# Pairing with an Exposed Strand: A Worked Example in Binder Design

The surface covered here is a strand of the target, running roughly from Ser137 to Thr143, with a second strand (Gln146 to Arg153) beside it. A helix carrying Gln99, Ala100, Asp101, Ile103 and Glu104 lies along one flank. The surface is mixed: valines offer a greasy strip, acidic residues sit on the helix, and basic residues such as Arg96 and Arg148 lie toward the edges.

The target is a PD-(D/E)XK nuclease superfamily protein from the Terrabacteria group. The binder is a 90-residue minibinder. Every structure and binding effect described below is a computed estimate, not a measurement, and would need experiments to confirm it.

Target sequence: MIAPTWLTPEGELNLAALLTAFLKFWRQQVEPLLGSTGYHEIAPHIVLMAFLRRVINGGGVLEREYAIGSDRMDLCLSYKDVILGIELKVWRDKKRDPQADGIEQLESYLGRLGLDFGWLFIFDRRKNALPMEERLSTEVVVTENQYRITVIRA

Starting binder sequence: HDDDDDDDDDDDDDYINKMSDEERKILKKKLKKIFEKYGYDIDEEDLDILVDYRNPNNPKIYVRARFGYDGQPPPNAFEILAEFFKLLRQ

Co-folded model of the target and the binder:
Amino acid sequence: MIAPTWLTPEGELNLAALLTAFLKFWRQQVEPLLGSTGYHEIAPHIVLMAFLRRVINGGGVLEREYAIGSDRMDLCLSYKDVILGIELKVWRDKKRDPQADGIEQLESYLGRLGLDFGWLFIFDRRKNALPMEERLSTEVVVTENQYRITVIRA
Amino acid sequence: HDDDDDDDDDDDDDYINKMSDEERKILKKKLKKIFEKYGYDIDEEDLDILVDYRNPNNPKIYVRARFGYDGQPPPNAFEILAEFFKLLRQ
């Protein structure tokens, strides 16, 4: 049996590989289940946390440190010496793109964790959301305070 | 306030950007050249420099690069963006 693809040969968490695994999981497992009538009822935070629990099963820890309903969460994933700060936002109808708010919120959270990098997930749950090929994306952002943020849109 | 005139929540950007379009275009070309220096050919449309004036007393600058559906950020993407920030500060 093969070691998880998100671990280095030394058994450390490889964040680039974890991101690749998430994008593959989302394309192959989640998007086919998002049929037209059920799209808005799927809770993206539950799906993300279910994916991340595979890291927990390998000895990691996932903590929910802040939540406002299901639309905003601060998560912390730990595995050995690797700590990943995560901000989650859900983009709903009649709301602006949450990226600016999400970056600001993640910066604040990362500062409290003593980190200078993290992931911002934006789950697009608008009725007119773009097709997966245009919606699913990765961006890198550097802020003025030199925080390094990976933005994942799904 | 039931009608579609509440489009402020659906504005194109959350940022109020006071940089001119011509200034942004020049800066995007400079950022693209830094990517090219590291061996990456990235489209200007995937680059942006944003000035967030939602709090006018504390504007915030962000530099971003988008890699799309099947793209993966290069390992030194953050270093490239940070190098660009040094140019902005000159």
């Amino acid at each position: 049996m093969i070691a998880p693809t998100w671990l280095t040969p030394e058994g450390e968490l490889n964040l680039a590989a974890l991101l690749t695994a998430f994008l593959k999981f989302w394309r192959q497992q989640v998007e086919p289940l998002l049929g037209s009538t059920g799209y808005h009822e799927i809770a993206p935070h539950i799906v993300l946390m279910a994916f991340l629990r595979r890291v927990i099963n390998g000895g990691g820890v996932l903590e929910r440190e802040y939540a406002i309903g299901s639309d905003r969460m601060d998560l912390c994933l730990s595995y050995k010496d690797v700590i990943l700060g995560i901000e989650l936002k859900v983009w709903r109808d009649k709301k602006r793109d949450p990226q600016a708010d999400g970056i600001e919120q993640l910066e604040s959270y990362l500062g409290r964790l003593g980190l200078d990098f993290g992931w911002l997930f934006i789950f697009d749950r608008r009725k007119n959301a773009l097709p997966m090929e245009e919606r699913l994306s990765t961006e890198v952002v550097v802020t003025e305070n030199q925080y390094r943020i990976t933005v994942i849109r799904a | 306030h039931d009608d579609d005139d509440d489009d402020d929540d659906d504005d194109d950007d959350d940022y109020i950007n006071k940089m001119s379009d011509e200034e942004r275009k020049i800066l995007k070309k400079k950022l693209k050249k830094i990517f090219e220096k590291y061996g990456y050919d990235i489209d200007e449309e995937d680059l942006d420099i944003l000035v967030d004036y939602r709090n006018p007393n504390n504007p915030k600058i962000y530099v971003r690069a988008r890699f799309g559906y099947d793209g993966q950020p290069p390992p030194n993407a953050f270093e490239i963006l940070a190098e660009f920030f040094k140019l902005l500060r000159q």

In the starting model, binder strand 2 lines up with the target strand. Binder Ile61, Val63, Ala65 and Phe67 form backbone-to-backbone hydrogen bonds with target Glu144, Val142, Val140 and Thr138. Binder helix 2 lays Phe78, Leu81 and Phe85 over the target's valines, while binder Arg54 and Lys60 meet the acidic helix. Each round below modifies the parent, meaning the best design so far, and a change is carried forward only if it is predicted to improve on that parent.

## The turn and the pairing strand

The first round makes the substitution P73N, in the loop just before binder helix 2. It is predicted to be strongly deleterious, and the parent stays as it was. Pro73 rests against target Thr138 and Val140, whereas Asn73 keeps only Val140. Nearby, binder Tyr69 loses its backbone pairing with target Leu136, and new polar contacts from Tyr69 and Arg64 do not make up for it in the prediction. A likely reason is that a polar side chain suits this greasy spot less well than proline does.

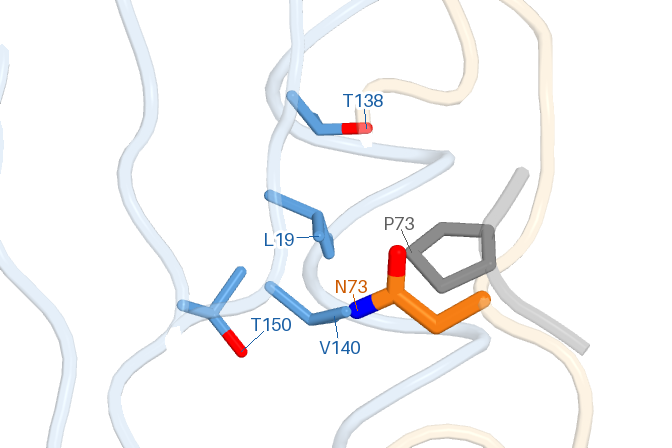
Close-up of P73N, with the old side chain in gray, the new one in orange and target residues Leu19, Thr138, Val140 and Thr150 in blue. Only one of the repeated predictions is pictured each time, with dashes for its possible hydrogen bonds; the discussion ignores those that don't recur across predictions.

A65W changes a small residue in the middle of binder strand 2. This too is predicted to be strongly deleterious, so the parent is kept. Ala65 pairs through its backbone with target Val140. With tryptophan there, the model no longer places the residue reliably enough to read its contacts. The bulk of the new side chain is probably hard to fit where the two strands lie so close together.

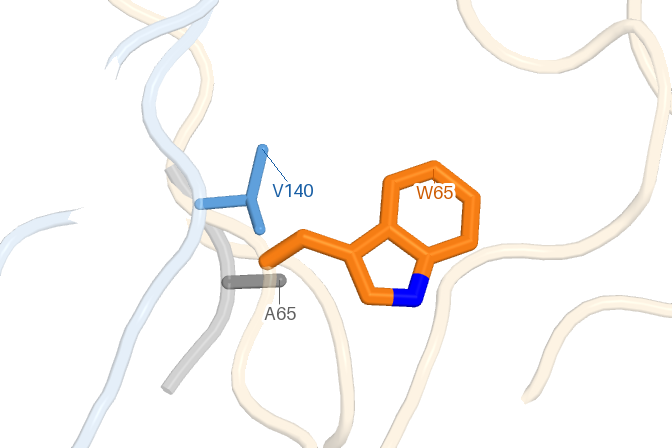
Close-up of A65W, with target residue Val140 drawn.

The next round returns to that position with a smaller change and pairs it with one in the loop before the strands: D14I/A65T. The pair is predicted to be strongly deleterious and is dropped. Ile14 cannot keep the salt bridge that Asp14 makes with target Arg96. Thr65 only grazes target Thr138, Glu139 and Val140, and the backbone pairing is lost there as well as at binder Ile61 and Val63. Loss of charge at one site and added size at the other could each contribute, and the round cannot separate them.

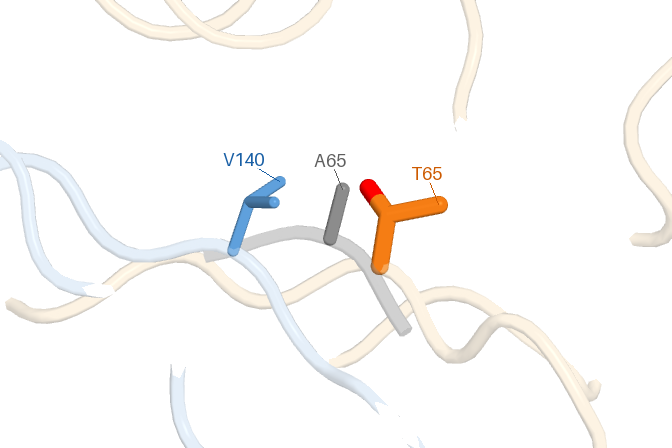
Close-up of A65T, with target residue Val140 drawn.

## Helix 2 and the ends of the strand

A82E places an acid on binder helix 2, where alanine has only slight contact with target Val142 and Gln146. The substitution is predicted to be beneficial, and it becomes part of the parent. Glu82 lies against Val142 and forms a salt bridge with target Arg148. The gain plausibly comes from pairing opposite charges where the alanine did little. It comes despite the loss of a hydrogen bond from binder Arg66 to the backbone of target Glu134.

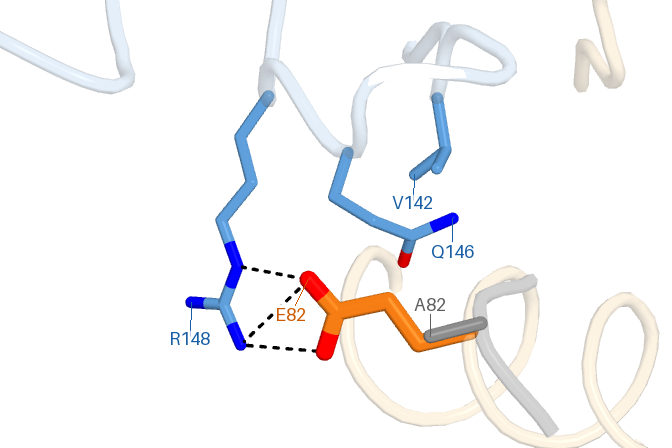
Close-up of A82E, with target residues Val142, Gln146 and Arg148 drawn.

F67K exchanges an aromatic residue for a charged one near the end of binder strand 2. The prediction is strongly deleterious, and Phe67 remains. In the parent, Phe67 pairs through its backbone with target Thr138; Lys67 has no dependable modelled position. Lysine brings a charge and gives up the aromatic ring, which may be a poor exchange beside target Val140.

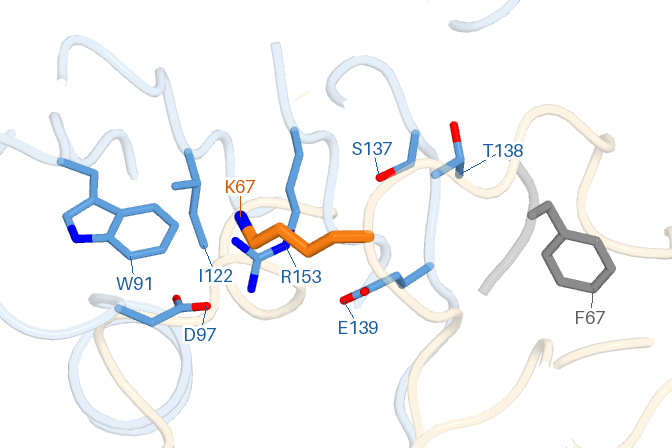
Close-up of F67K laid onto the earlier pose, with target residues including Ser137, Thr138, Glu139 and Arg153 drawn.

Histidine is then tried at two places at once, in the loop before strand 2 and at the same strand position: R54H/F67H. Together they are predicted to be strongly deleterious, and neither is kept. Arg54 forms salt bridges with target Asp101 and Glu104, and Phe67 supplies the pairing with Thr138. Neither histidine is placed with confidence. Histidine is a less dependable positive charge than arginine, which may matter beside two acids, but the round cannot say how much of the loss belongs to either site.

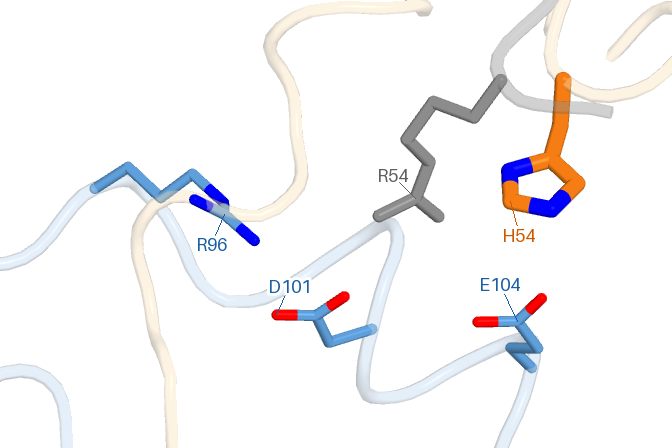
Close-up of R54H laid onto the earlier pose, with target residues Arg96, Asp101 and Glu104 drawn.

L81M swaps one greasy side chain for another on the face of binder helix 2 that looks onto the target strand. Its predicted effect is neutral, so Leu81 stays. Leu81 covers target Val140, Val141 and Val142, and Met81 still covers Val140 and Val142. The two side chains are similar in size and both hydrophobic, which probably explains the small difference.

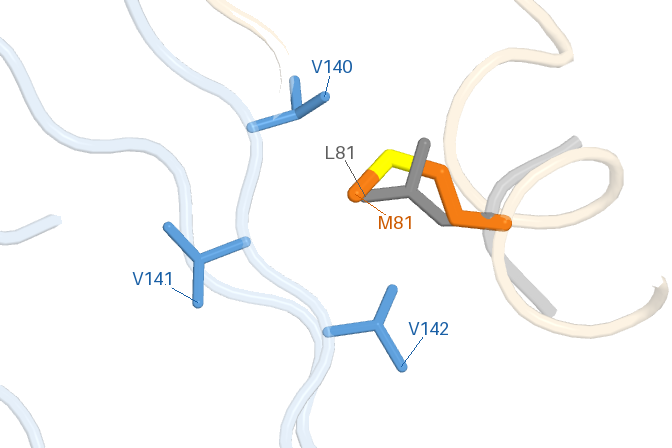
Close-up of L81M, with target residues Val140, Val141 and Val142 drawn.

## Strand 2 and the acidic helix

K60I/F67W alters both ends of binder strand 2. The combination is predicted to be neutral, and the parent is unchanged. Lys60 makes a salt bridge with target Glu104, while Ile60 merely skims target Glu144. Trp67 keeps the backbone pairing with Thr138 and also lies against Val140. One reading is that a lost charge pair and a larger aromatic surface offset each other, though only separate tests could show it.

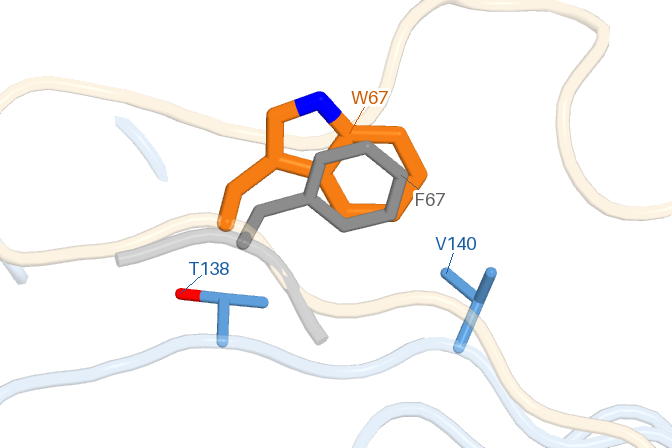
Close-up of F67W, with target residues Thr138 and Val140 drawn.

Y62W enlarges an aromatic residue on the side of strand 2 that faces the target helix. It is predicted to be beneficial and joins the parent. Tyr62 touches target Ile103, Val141 and Thr143. Trp62 keeps all three, reaches Ala100 and adds a hydrogen bond to Gln99. The broader ring system probably fills more of the space between helix and strand, while keeping a polar group that can hydrogen bond.

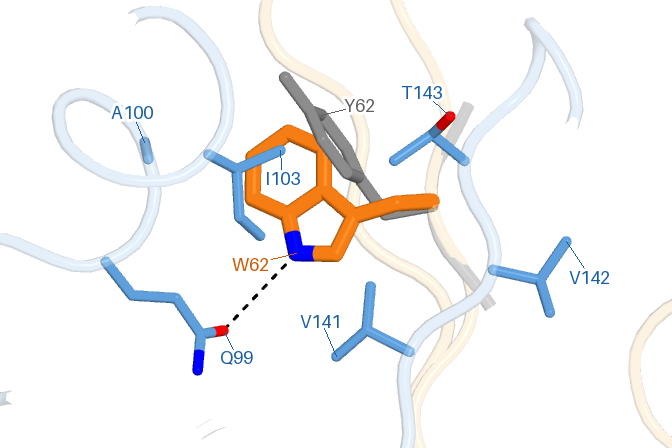
Close-up of Y62W, with target residues Gln99, Ala100, Ile103, Val141, Val142 and Thr143 drawn.

L50K replaces a greasy residue with a charged one on binder strand 1, at the margin of the interface. This is predicted to be deleterious, and Leu50 is retained. Leu50 has only a glancing contact with target Gln99, and Lys50 has no lasting one. Binder Trp62 also loses its hydrogen bond to Gln99, while binder Lys60 picks up a salt bridge with target Glu107. The direct contacts are too slight to explain the result by themselves.

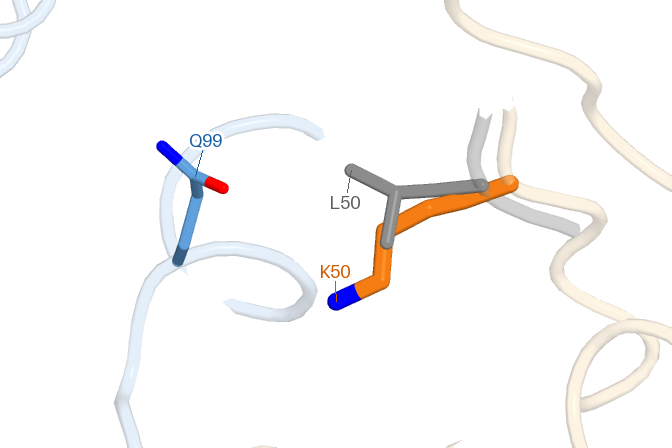
Close-up of L50K, with target residue Gln99 drawn.

## The helix 2 face and the acidic tail

F78R/F85H changes two aromatic residues on the target-facing side of binder helix 2. The double substitution is predicted to be strongly deleterious and is not carried forward. Phe78 lies across target Val140, Val141, Val142, Arg148 and Ile149, and Phe85 covers Val142, Thr143 and Glu144. Neither replacement settles into a trustworthy position. Polar side chains are probably a poor match for this valine-rich strip, but the two effects cannot be told apart.

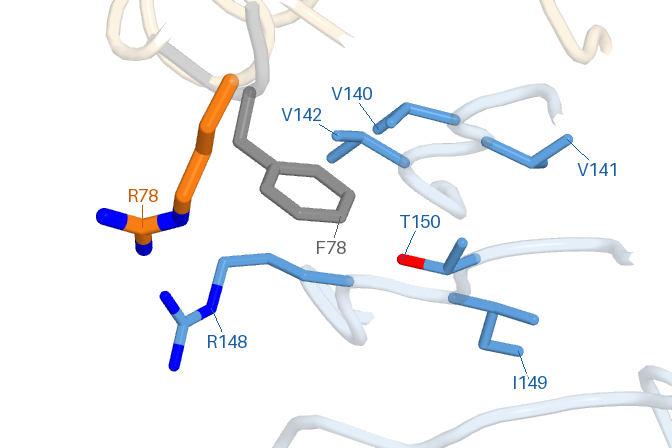
Close-up of F78R, with target residues Val140, Val141, Val142, Arg148, Ile149 and Thr150 drawn.

D11E lengthens an acidic side chain in the binder's flexible, aspartate-rich tail. The predicted outcome is neutral, and Asp11 stays. Asp11 has no lasting contact with the target, while Glu11 just brushes Lys94, Lys95 and Arg96. The charge is the same and the new contact is slight, so little change is unsurprising.

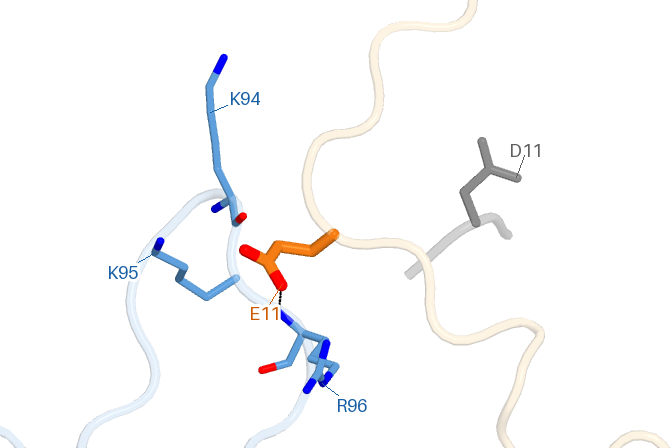
Close-up of D11E, with the old binder laid onto the new pose and target residues Lys94, Lys95 and Arg96 drawn.

D9E/F67Y combines a similar change in the tail with a tyrosine near the end of strand 2. The pair is predicted to be beneficial, and both residues enter the parent. Neither Asp9 nor Glu9 holds a contact with the target. Tyr67 keeps what Phe67 had, the backbone pairing with Thr138 and the contact with Val140. The contacts therefore do not explain the gain, nor do they show which substitution brings it.

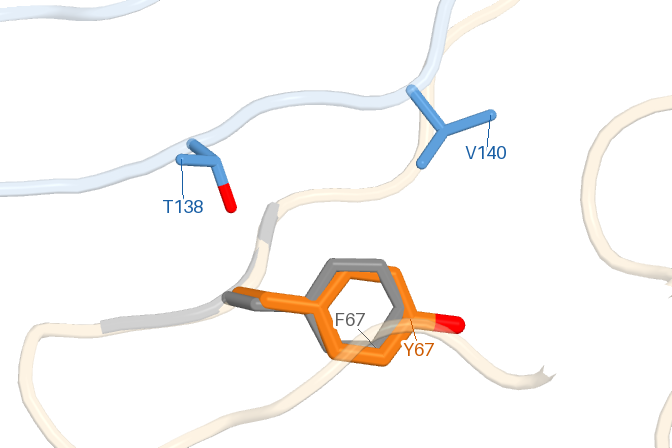
Close-up of F67Y, with target residues Thr138 and Val140 drawn.

## The charged rim

L50K is now tried again, on the updated parent. Again it is predicted to be deleterious, and Leu50 remains. Both side chains only graze target Gln99, but binder Arg64 loses its hydrogen bond to that residue. In both tests of this substitution, a neighboring hydrogen bond to Gln99 disappears, though from a different binder residue each time. Lysine may disturb this region indirectly, but the contacts leave the cause open.

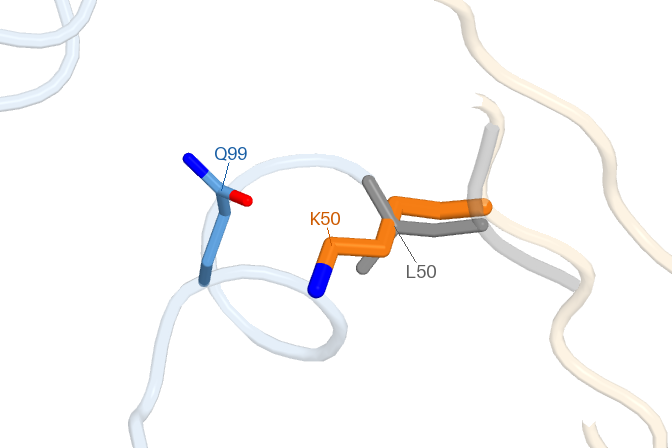
Close-up of L50K on the updated parent, with target residue Gln99 drawn.

K60R keeps the positive charge at the start of strand 2 and changes its shape. The effect is predicted to be neutral, and Lys60 is kept. Lys60 forms a salt bridge with target Glu104; Arg60 rests against Glu104 and forms its salt bridge with Glu107 instead. One acid probably substitutes adequately for the other.

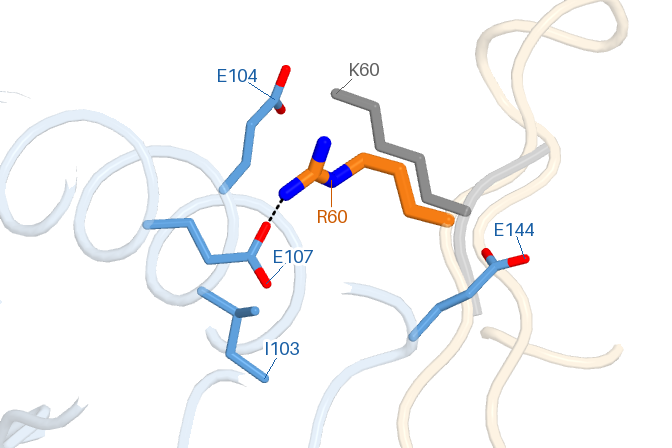
Close-up of K60R, with target residues Ile103, Glu104, Glu107 and Glu144 drawn.

D13E makes another small extension in the acidic tail. Here too the prediction is neutral, and Asp13 is retained. Asp13 has a passing contact with target Arg96, and Glu13 has none that lasts. The charge is unchanged and there was little contact to lose, which fits the result.

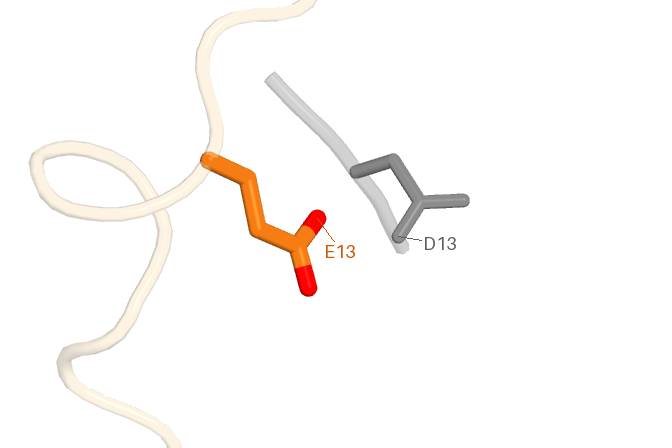
Close-up of D13E, with the old binder laid onto the new pose and no target residue close enough to be drawn.

R54D reverses the charge in the loop facing the acidic helix. It is predicted to be strongly deleterious, and Arg54 stays. Arg54 holds salt bridges with target Asp101 and Glu104, and Asp54 keeps no lasting contact. Elsewhere, binder Trp62 loses its hydrogen bond to Gln99 and Tyr67 its contact with Val140. An acid facing two acids would be expected to repel them rather than bind.

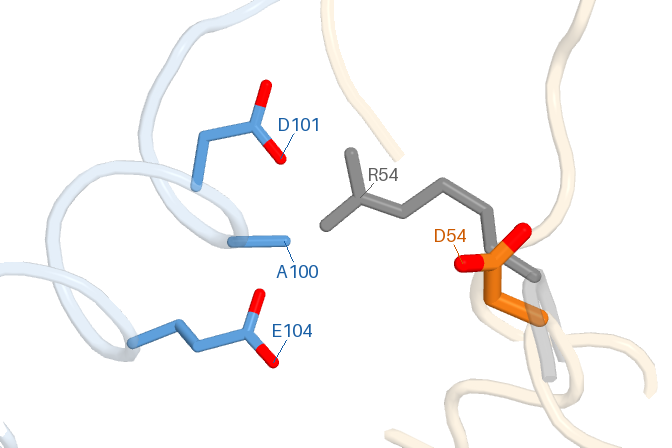
Close-up of R54D, with target residues Ala100, Asp101 and Glu104 drawn.

The overall best design is thus the parent that carries A82E, Y62W and D9E/F67Y. Its binding is predicted to be far better than that of the starting design, and its modelled interface is confident.

Final binder sequence: HDDDDDDDEDDDDDYINKMSDEERKILKKKLKKIFEKYGYDIDEEDLDILVDYRNPNNPKIWVRARYGYDGQPPPNAFEILEEFFKLLRQ

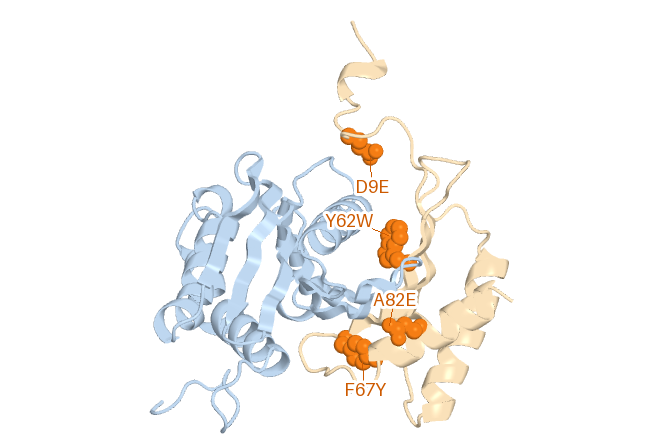
The whole final complex, with the target in pale blue, the binder in pale orange and the side chains that differ from the start shown as orange spheres.

## What this surface asks of a binder

The predictions favor a binder strand that pairs cleanly with target residues 138 to 144. At binder position 65, in the middle of that strand, they favor a small residue: tryptophan is predicted to be costly, and threonine fares badly too, though only alongside D14I. Position 62 favors a broad aromatic that can also hydrogen bond, since it faces Gln99, Ala100 and Ile103 on the target helix. Position 67 appears to want an aromatic ring. Lysine is predicted to do harm there, histidine fails in a pair, tryptophan is neutral in a pair, and tyrosine belongs to a beneficial pair whose credit is unresolved.

On binder helix 2, greasy side chains suit the target's valines. Leucine and methionine are nearly interchangeable at position 81, and exchanging Phe78 and Phe85 together for polar residues is predicted to be very costly. Position 82 favors an acid that can reach Arg148. In the loop before the helix, proline is preferred to asparagine at position 73.

Opposite the acidic helix, position 54 favors arginine, and a negative charge there is best avoided. At position 60, lysine and arginine serve about equally well; losing the charge was tested only with F67W, so its cost is unknown. Leucine is preferred to lysine at position 50, for reasons the contacts do not settle. In the acidic tail, exchanging aspartate for glutamate at position 11 or 13 is predicted to matter little, so effort is better spent on the strand, the helix face and the charge pairs around them.